Shaping a minibinder against a Gloeothece acetyltransferase

Our target is a GCN5-related N-acetyltransferase from Gloeothece: MEWNIRLANLEDFPQIHQLIKQVFEENSKYEMTEEGQKNFLLFIQTHELISRSQNGAEFWVCEADAKIVGVIEFAYYNHIYLYFVEKNYRGQGVGKALFNQIKTRVKGDITANSTAYALPVYLKLGFVQNGKLFTRKGISAYPVMYKRD

We start from this 92-residue minibinder: MSKEEMEKIYEEFMKIVDEEAKDLDKEDVEELKKLFKKLLKKELEQGEKGGPYLLKIYSIAKMTLELPMPPKQKNKQVKYMIKDIKEMLKKL

Co-folded model of the target and the binder:
């Protein structure tokens, strides 16, 4: 499978929304309460994604055959907000390539909030757990950190 | 930006901080609020050219303080905003 990493453009955000919603339906929603699911779905609305991209968030995508198959949102300050790879493209280096792009953007430590499902992925990338499991607005997450020198 | 728009951004920023930063380091939160107030005063002095720095910091606060984040990480976001506001004030 051939794919490339690039910065998202305005026309990508409907596909980005659909990708995230698909992954959410597959596994992420089962780690959230009903309230958490509603809050997450509002957070990923196409107009919300566009608004954040216009206010300093960087969205990098993986494109394969004109289809968005991976996305990472990186924004103020040094934090990964969204990080998703389409099921059929997992285990092929897409996630690592997306993260490597972010590493070129900052010199400092990088943080994220991981689901239980995604935690092994972050650990394999070199993140460490940076606190205990916490829950806010119905979403539970492990804080993780990639330390930089 | 109009004076009314800048004052509305200020009020909305203060609401976000009061609601989302109440469990953070008190000294850092008060410094952030103090510096944002200074930024408002300085940008009002710019007339209709003022506002871009207020809008930028407000946008950052929405992206960081309203999202789920452990207090220690969130406090680092506050410290980064403080640094950015200080740099903005030097340019004004």
């Amino acid at each position: 499978m051939e794919w490339n990493i690039r910065l998202a453009n305005l026309e990508d955000f409907p596909q980005i929304h659909q990708l995230i919603k698909q992954v959410f339906e597959e596994n992420s929603k089962y780690e959230m309460t009903e309230e958490g699911q509603k809050n997450f779905l509002l957070f990923i609305q196409t107009h919300e994604l566009i608004s954040r991209s216009q206010n300093g968030a960087e969205f990098w995508v993986c494109e394969a055959d004109a289809k968005i198959v991976g996305v990472i949102e990186f924004a103020y300050y040094n934090h990964i907000y969204l990080y998703f790879v389409e099921k059929n493209y997992r285990g092929q280096g897409v996630g690592k390539a997306l993260f490597n792009q972010i590493k070129t953007r900052v010199k400092g430590d990088i943080t994220a909030n991981s689901t239980a499902y995604a935690l092994p992925v972050y650990l394999k990338l070199g993140f460490v757990q940076n606190g205990k499991l916490f829950t806010r607005k119905g979403i539970s997450a492990y804080p993780v950190m990639y330390k930089r020198d | 930006m109009s004076k009314e728009e800048m004052e509305k951004i200020y009020e909305e920023f203060m609401k976000i901080v009061d609601e989302e930063a109440k469990d953070l380091d008190k000294e850092d939160v008060e410094e952030l609020k103090k510096l944002f107030k200074k930024l408002l005063k300085k940008e009002l002095e710019q007339g209709e050219k003022g506002g871009p720095y207020l809008l930028k910091i407000y946008s950052i606060a929405k992206m960081t303080l309203e999202l789920p984040m452990p207090p220690k990480q969130k406090n680092k976001q506050v410290k980064y905003m403080i640094k950015d506001i200080k740099e903005m004030l030097k340019k004004l």

At the site, binder helices 3 and 4 rest against the target's Tyr76 and Tyr77, while the loop between those helices lies along target strands bearing His79, Tyr81, Asn113 and Arg136. Every structure and binding change here is a computed prediction, unconfirmed by measurement.

With p.Leu67Met/p.Pro68Arg, we expect a poorer binder than the start, which remains our working design. In the binder's loop, methionine keeps the target's Tyr81 and adds its Phe43, while arginine keeps proline's contacts and adds target Ile139. These gains don't explain the decline.

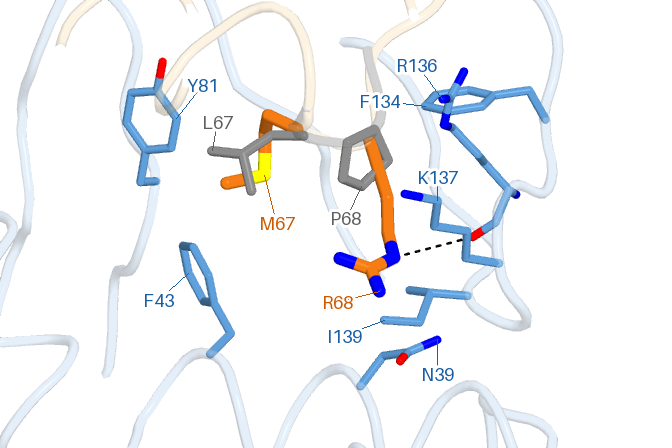
Here is p.Leu67Met/p.Pro68Arg, old side chains gray and new ones orange, with target residues including Phe43, Tyr81 and Arg136 in blue. Each close-up shows one of several predicted models, with close polar atoms joined by dashes; the text counts only contacts that most of the models share.

Following p.Ile60Val/p.Tyr80Phe, the modelled complex is less stable. Valine, on helix 3, still meets target Tyr76 and Tyr77, and phenylalanine, on helix 4, still meets the latter. Trimming a carbon and a hydroxyl may loosen the fit.

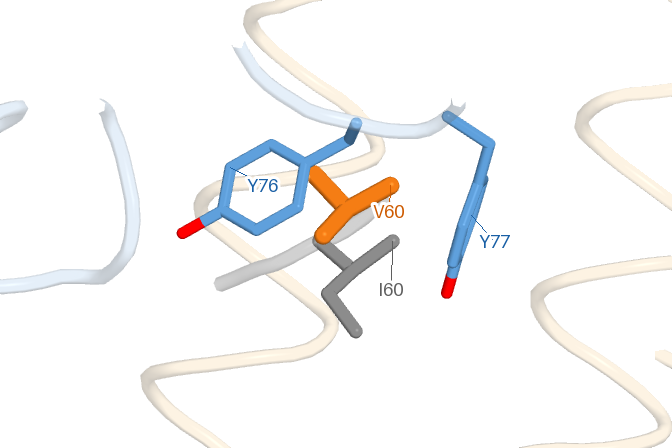
The p.Ile60Val mutation sits beside target Tyr76 and Tyr77.

For mutant p.Ile60Phe/p.Tyr80Trp, predicted binding is greatly diminished. Both positions previously lay against the target's tyrosine pair, and now the binder cannot be placed reliably. Crowding by the larger rings is one possibility.

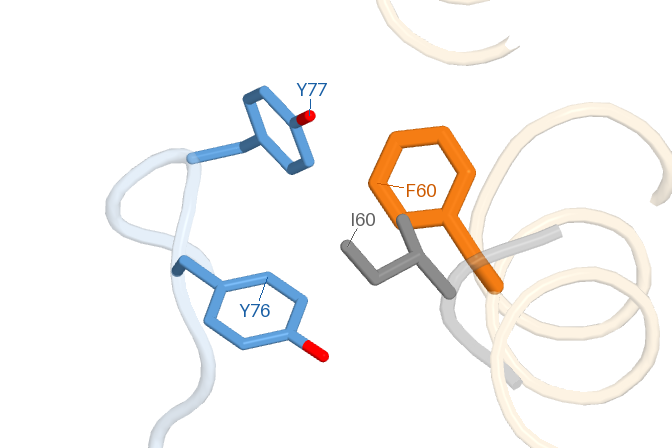
We see p.Ile60Phe with target Tyr76 and Tyr77.

The computed outcome of p.Glu20Leu/p.Pro68Arg is severe destabilization, with no trustworthy arrangement to inspect. Leucine cannot form helix 1's salt bridge to target Arg136, and the new arginine may repel that same residue.

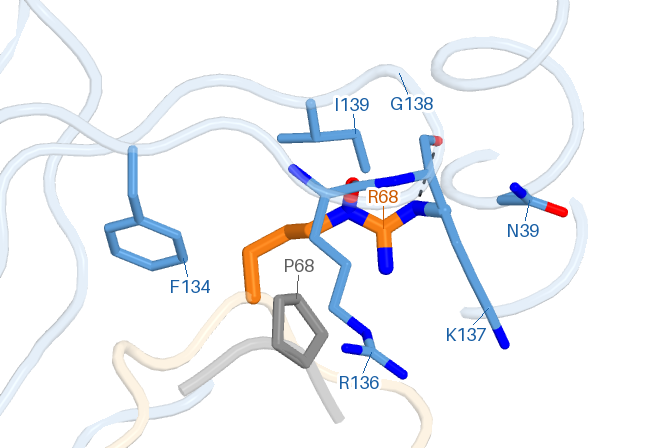
Here p.Pro68Arg appears among target Phe134, Arg136, Lys137 and Ile139.

A binder carrying p.Ser59Val/p.Pro68Ala is predicted to be on par with the working design, and is not kept. On helix 3, valine gives up a hydrogen bond to target Asn55 but reaches target Arg52. Alanine still touches target Arg136, without proline's backbone bond to target Asn113. Gains and losses may cancel.

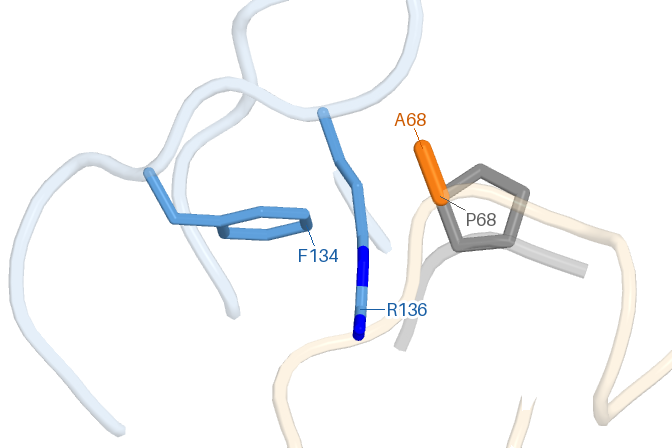
Target Phe134 and Arg136 accompany p.Pro68Ala.

After p.Leu55Lys/p.Lys72Pro, the complex is predicted to be more stable, and this becomes the working design. Neither position, in helix 3 and the loop respectively, holds a lasting target contact before or after. Nearby, binder Met69 gains target Tyr81, and binder Gln73 switches its hydrogen bond from the target's Thr111 to its Asn113. Proline may restrain the loop, though we cannot separate the two mutations.

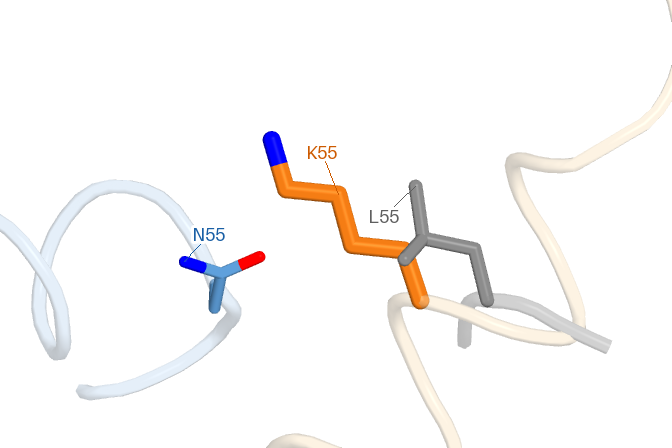
The p.Leu55Lys mutation is shown with target Asn55.

Mutant p.Met69Thr/p.Tyr80Arg has weaker predicted binding. Methionine lay against target His79 and Tyr81, whereas the shorter threonine only grazes target Asn113, Phe134 and Arg136. Arginine keeps target Tyr77, but binder Gln77 loses its hydrogen bond to that residue's backbone. Either loss could matter.

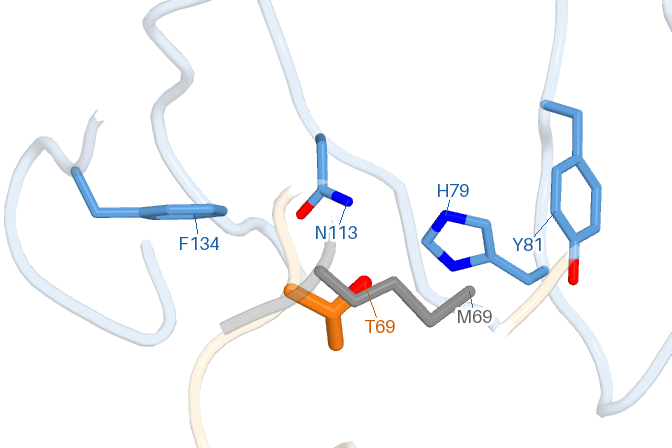
We see p.Met69Thr with target His79, Tyr81, Asn113 and Phe134.

The pair p.Glu66Ala/p.Pro70Gly greatly stabilizes the modelled complex and joins the working design. The binder shifts position. Alanine, ending helix 3, keeps a backbone bond to target Lys137. Where proline rested on target Phe134 and Pro143, glycine makes backbone hydrogen bonds to target Asn113 and Arg136, and binder Met69 now reaches target Phe43. Glycine's flexibility and free amide hydrogen may let the loop settle against the strands, although alanine could contribute too.

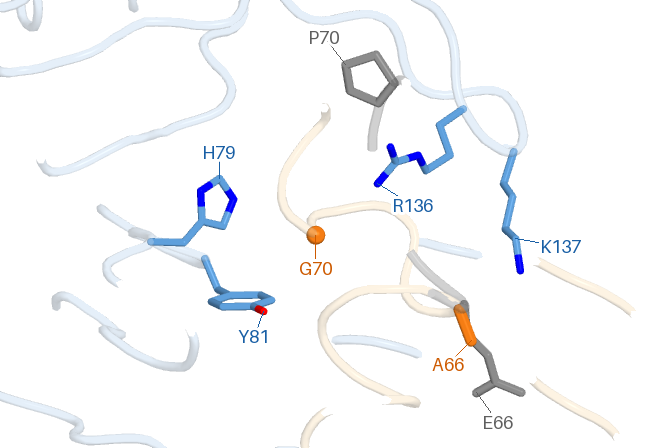
With the old binder laid onto the new pose, p.Glu66Ala/p.Pro70Gly appears beside target His79, Tyr81, Arg136 and Lys137.

On this background, p.Met69Thr/p.Tyr80Arg is expected to bind about as well as the working design, which stays. Threonine loses target Ile139 but keeps target Phe43 and the backbone bonds to target His79 and Asn113, adding a hydrogen bond to the backbone of target Tyr81. Arginine retains target Tyr77. The same pair hurt earlier, so a loop held by its backbone may depend less on methionine.

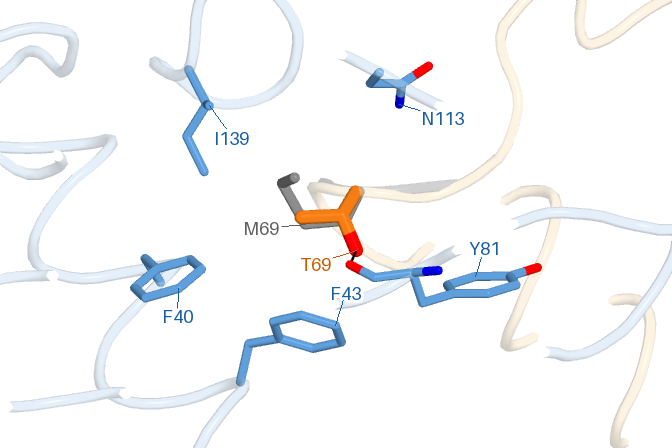
Here p.Met69Thr lies among target Phe43, Tyr81, Asn113 and Ile139.

Following p.Glu20Lys/p.Leu67Phe, the computed complex is less stable. Reversing the charge removes helix 1's salt bridge, now made with target Lys137. In the loop, phenylalanine keeps target Phe43 and adds target Tyr81, but binder Met69 loses the former. Charge and crowding are both plausible causes.

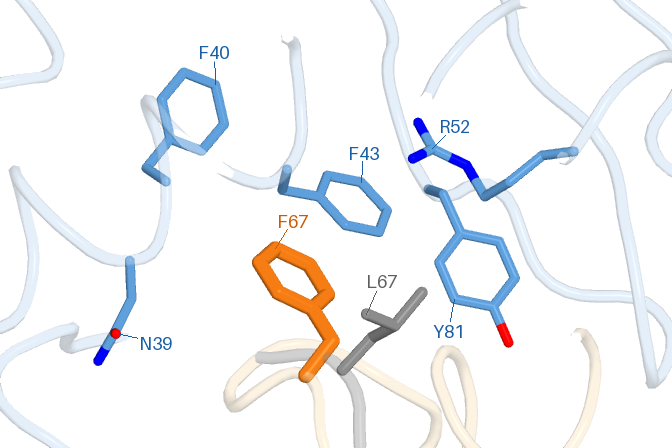
Target Phe40, Phe43, Arg52 and Tyr81 are drawn around p.Leu67Phe.

In mutant p.Pro71Met/p.Pro72His, predicted binding falls sharply. Binder Pro71 lay on target His79 and Tyr81, binder Pro72 lay on target Phe134 and Pro143, and both made backbone bonds to target Arg136. Neither replacement keeps a steady contact, and the binder shifts. The rigid rings probably supply both shape and packing surface.

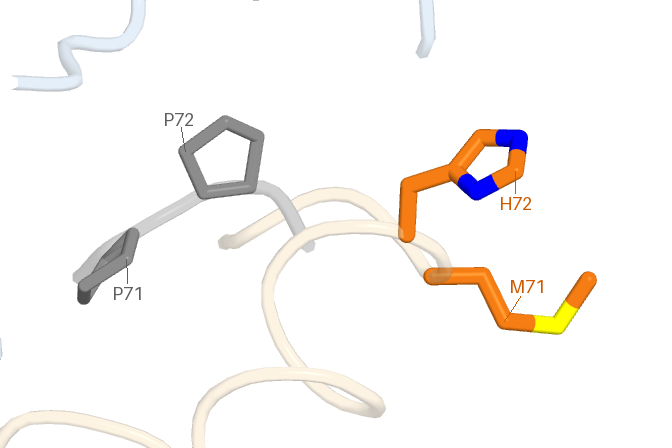
We see p.Pro71Met/p.Pro72His with the old binder laid onto the new pose and no target residue close enough to draw.

The predicted effect of p.Lys56Ile/p.Gln77Asp is to destabilize the complex. Lysine, on helix 3, both leaned on target Tyr76 and hydrogen-bonded to it, and isoleucine does neither. On helix 4, aspartate meets target Tyr77 more fully than glutamine did, apparently without compensating.

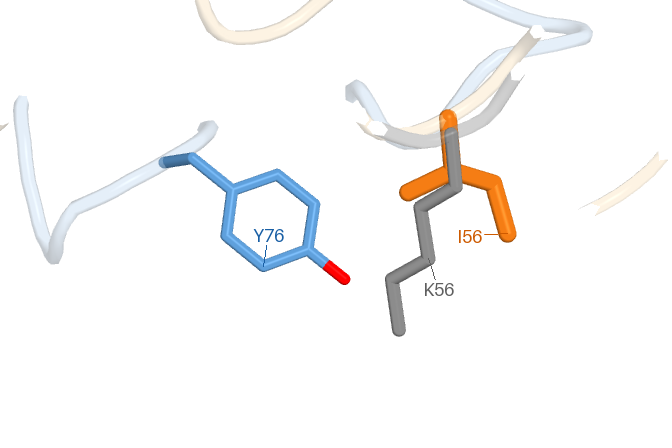
The p.Lys56Ile mutation appears beside target Tyr76.

With p.Lys41Glu/p.Tyr80Arg, we expect a comparable binder, and the working design stands. Position 41, on helix 2, has no persistent target contact with either charge. Arginine lies against target Tyr77 as tyrosine did, its flat guanidinium perhaps standing in for the ring.

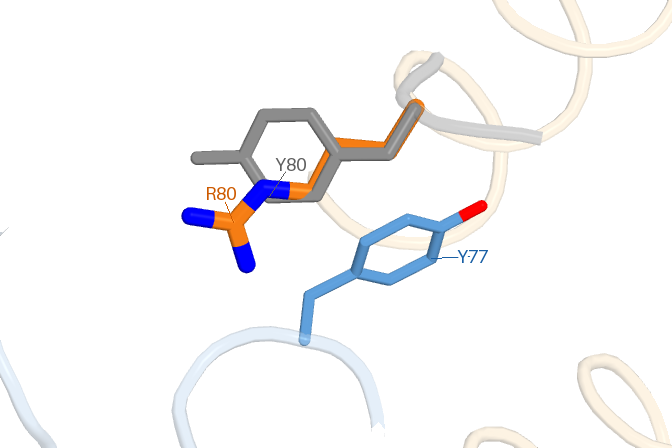
Here is p.Tyr80Arg with target Tyr77.

After p.Met69Glu/p.Tyr80Arg, the modelled complex is about equally stable, and neither mutation is kept. Glutamate loses target Ile139 but preserves target Phe43 and both backbone bonds, while arginine again meets target Tyr77. Tolerating a charge suggests that binder position 69 now works largely through its backbone.

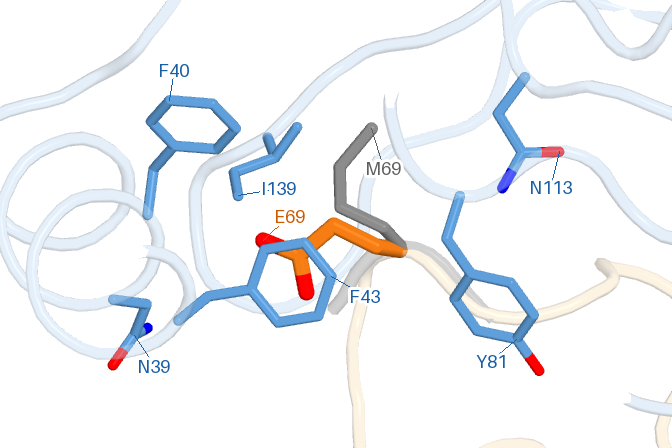
Target Phe43, Tyr81, Asn113 and Ile139 surround p.Met69Glu.

Mutant p.Met69Phe/p.Lys74Pro shows greatly diminished predicted binding. Phenylalanine adds target Asn39 and Phe40 to methionine's contacts, and proline removes a positive charge near target Arg136. Yet binder Met63 and Pro72 lose their backbone bonds to target Tyr81 and Arg136, respectively. The bulky ring may displace the loop, or proline may distort the start of helix 4.

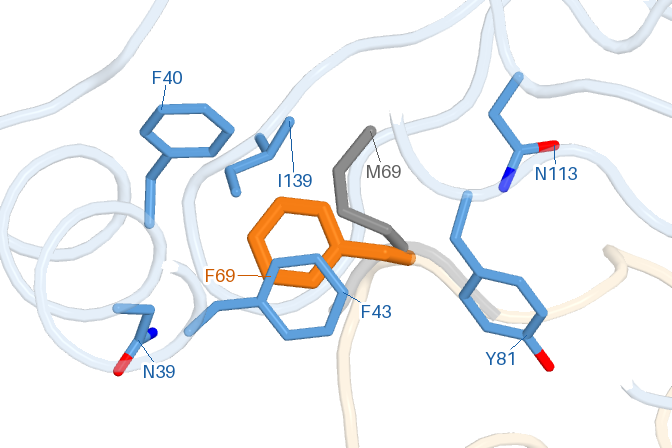
We see p.Met69Phe with target Asn39, Phe40, Phe43 and Ile139.

The computed outcome of p.Ile60Val/p.Gln77Trp is strong destabilization. Valine still touches the target's tyrosine pair, and tryptophan presses on target Tyr77, which glutamine only brushed. However, binder Met81 loses that tyrosine, and binder Pro72 loses target Pro143 and its bond to target Arg136. Tryptophan may push its neighbours away, though valine has appeared in a poorer candidate before.

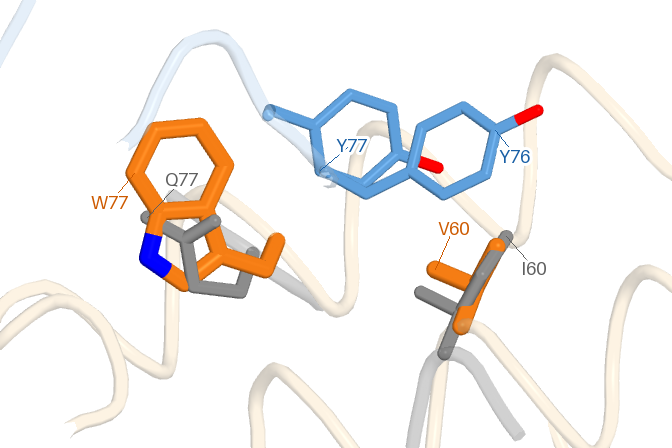
Here p.Ile60Val/p.Gln77Trp is drawn with target Tyr76 and Tyr77.

The best design overall carries p.Leu55Lys/p.Glu66Ala/p.Pro70Gly/p.Lys72Pro, has a confidently modelled interface, and is predicted to bind far better than the start: MSKEEMEKIYEEFMKIVDEEAKDLDKEDVEELKKLFKKLLKKELEQGEKGGPYLKKIYSIAKMTLALPMGPPQKNKQVKYMIKDIKEMLKKL

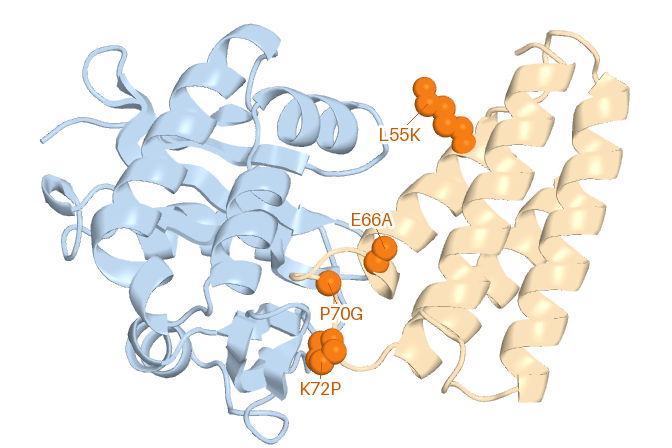
The whole final complex shows the target in pale blue and the binder in pale orange, with side chains that differ from the start as orange spheres.

So what does this target want? The predictions favor a binder loop whose backbone bonds to target His79, Asn113 and Arg136, with glycine at 70 followed by prolines that cover the target's rings. Binder Leu67, Pro68 and Met69 offer nonpolar surface to target Phe43, although in this arrangement position 69 also accepts threonine or glutamate.

Around target Tyr76 and Tyr77, they favor close packing from binder Ile60, Thr64 and Met81, hydrogen bonds from binder Lys56 and Asp84, and tyrosine or arginine at 80. An acidic side chain at binder position 20 complements target Lys137.

The warnings all come from paired mutations, so individual blame is uncertain. Still, the predictions argue against arginine at binder position 68, proline at 74, new aromatic bulk at 60, 67, 69 or 77, shortening Ile60, and giving up Glu20, Lys56 or the prolines at 71 and 72.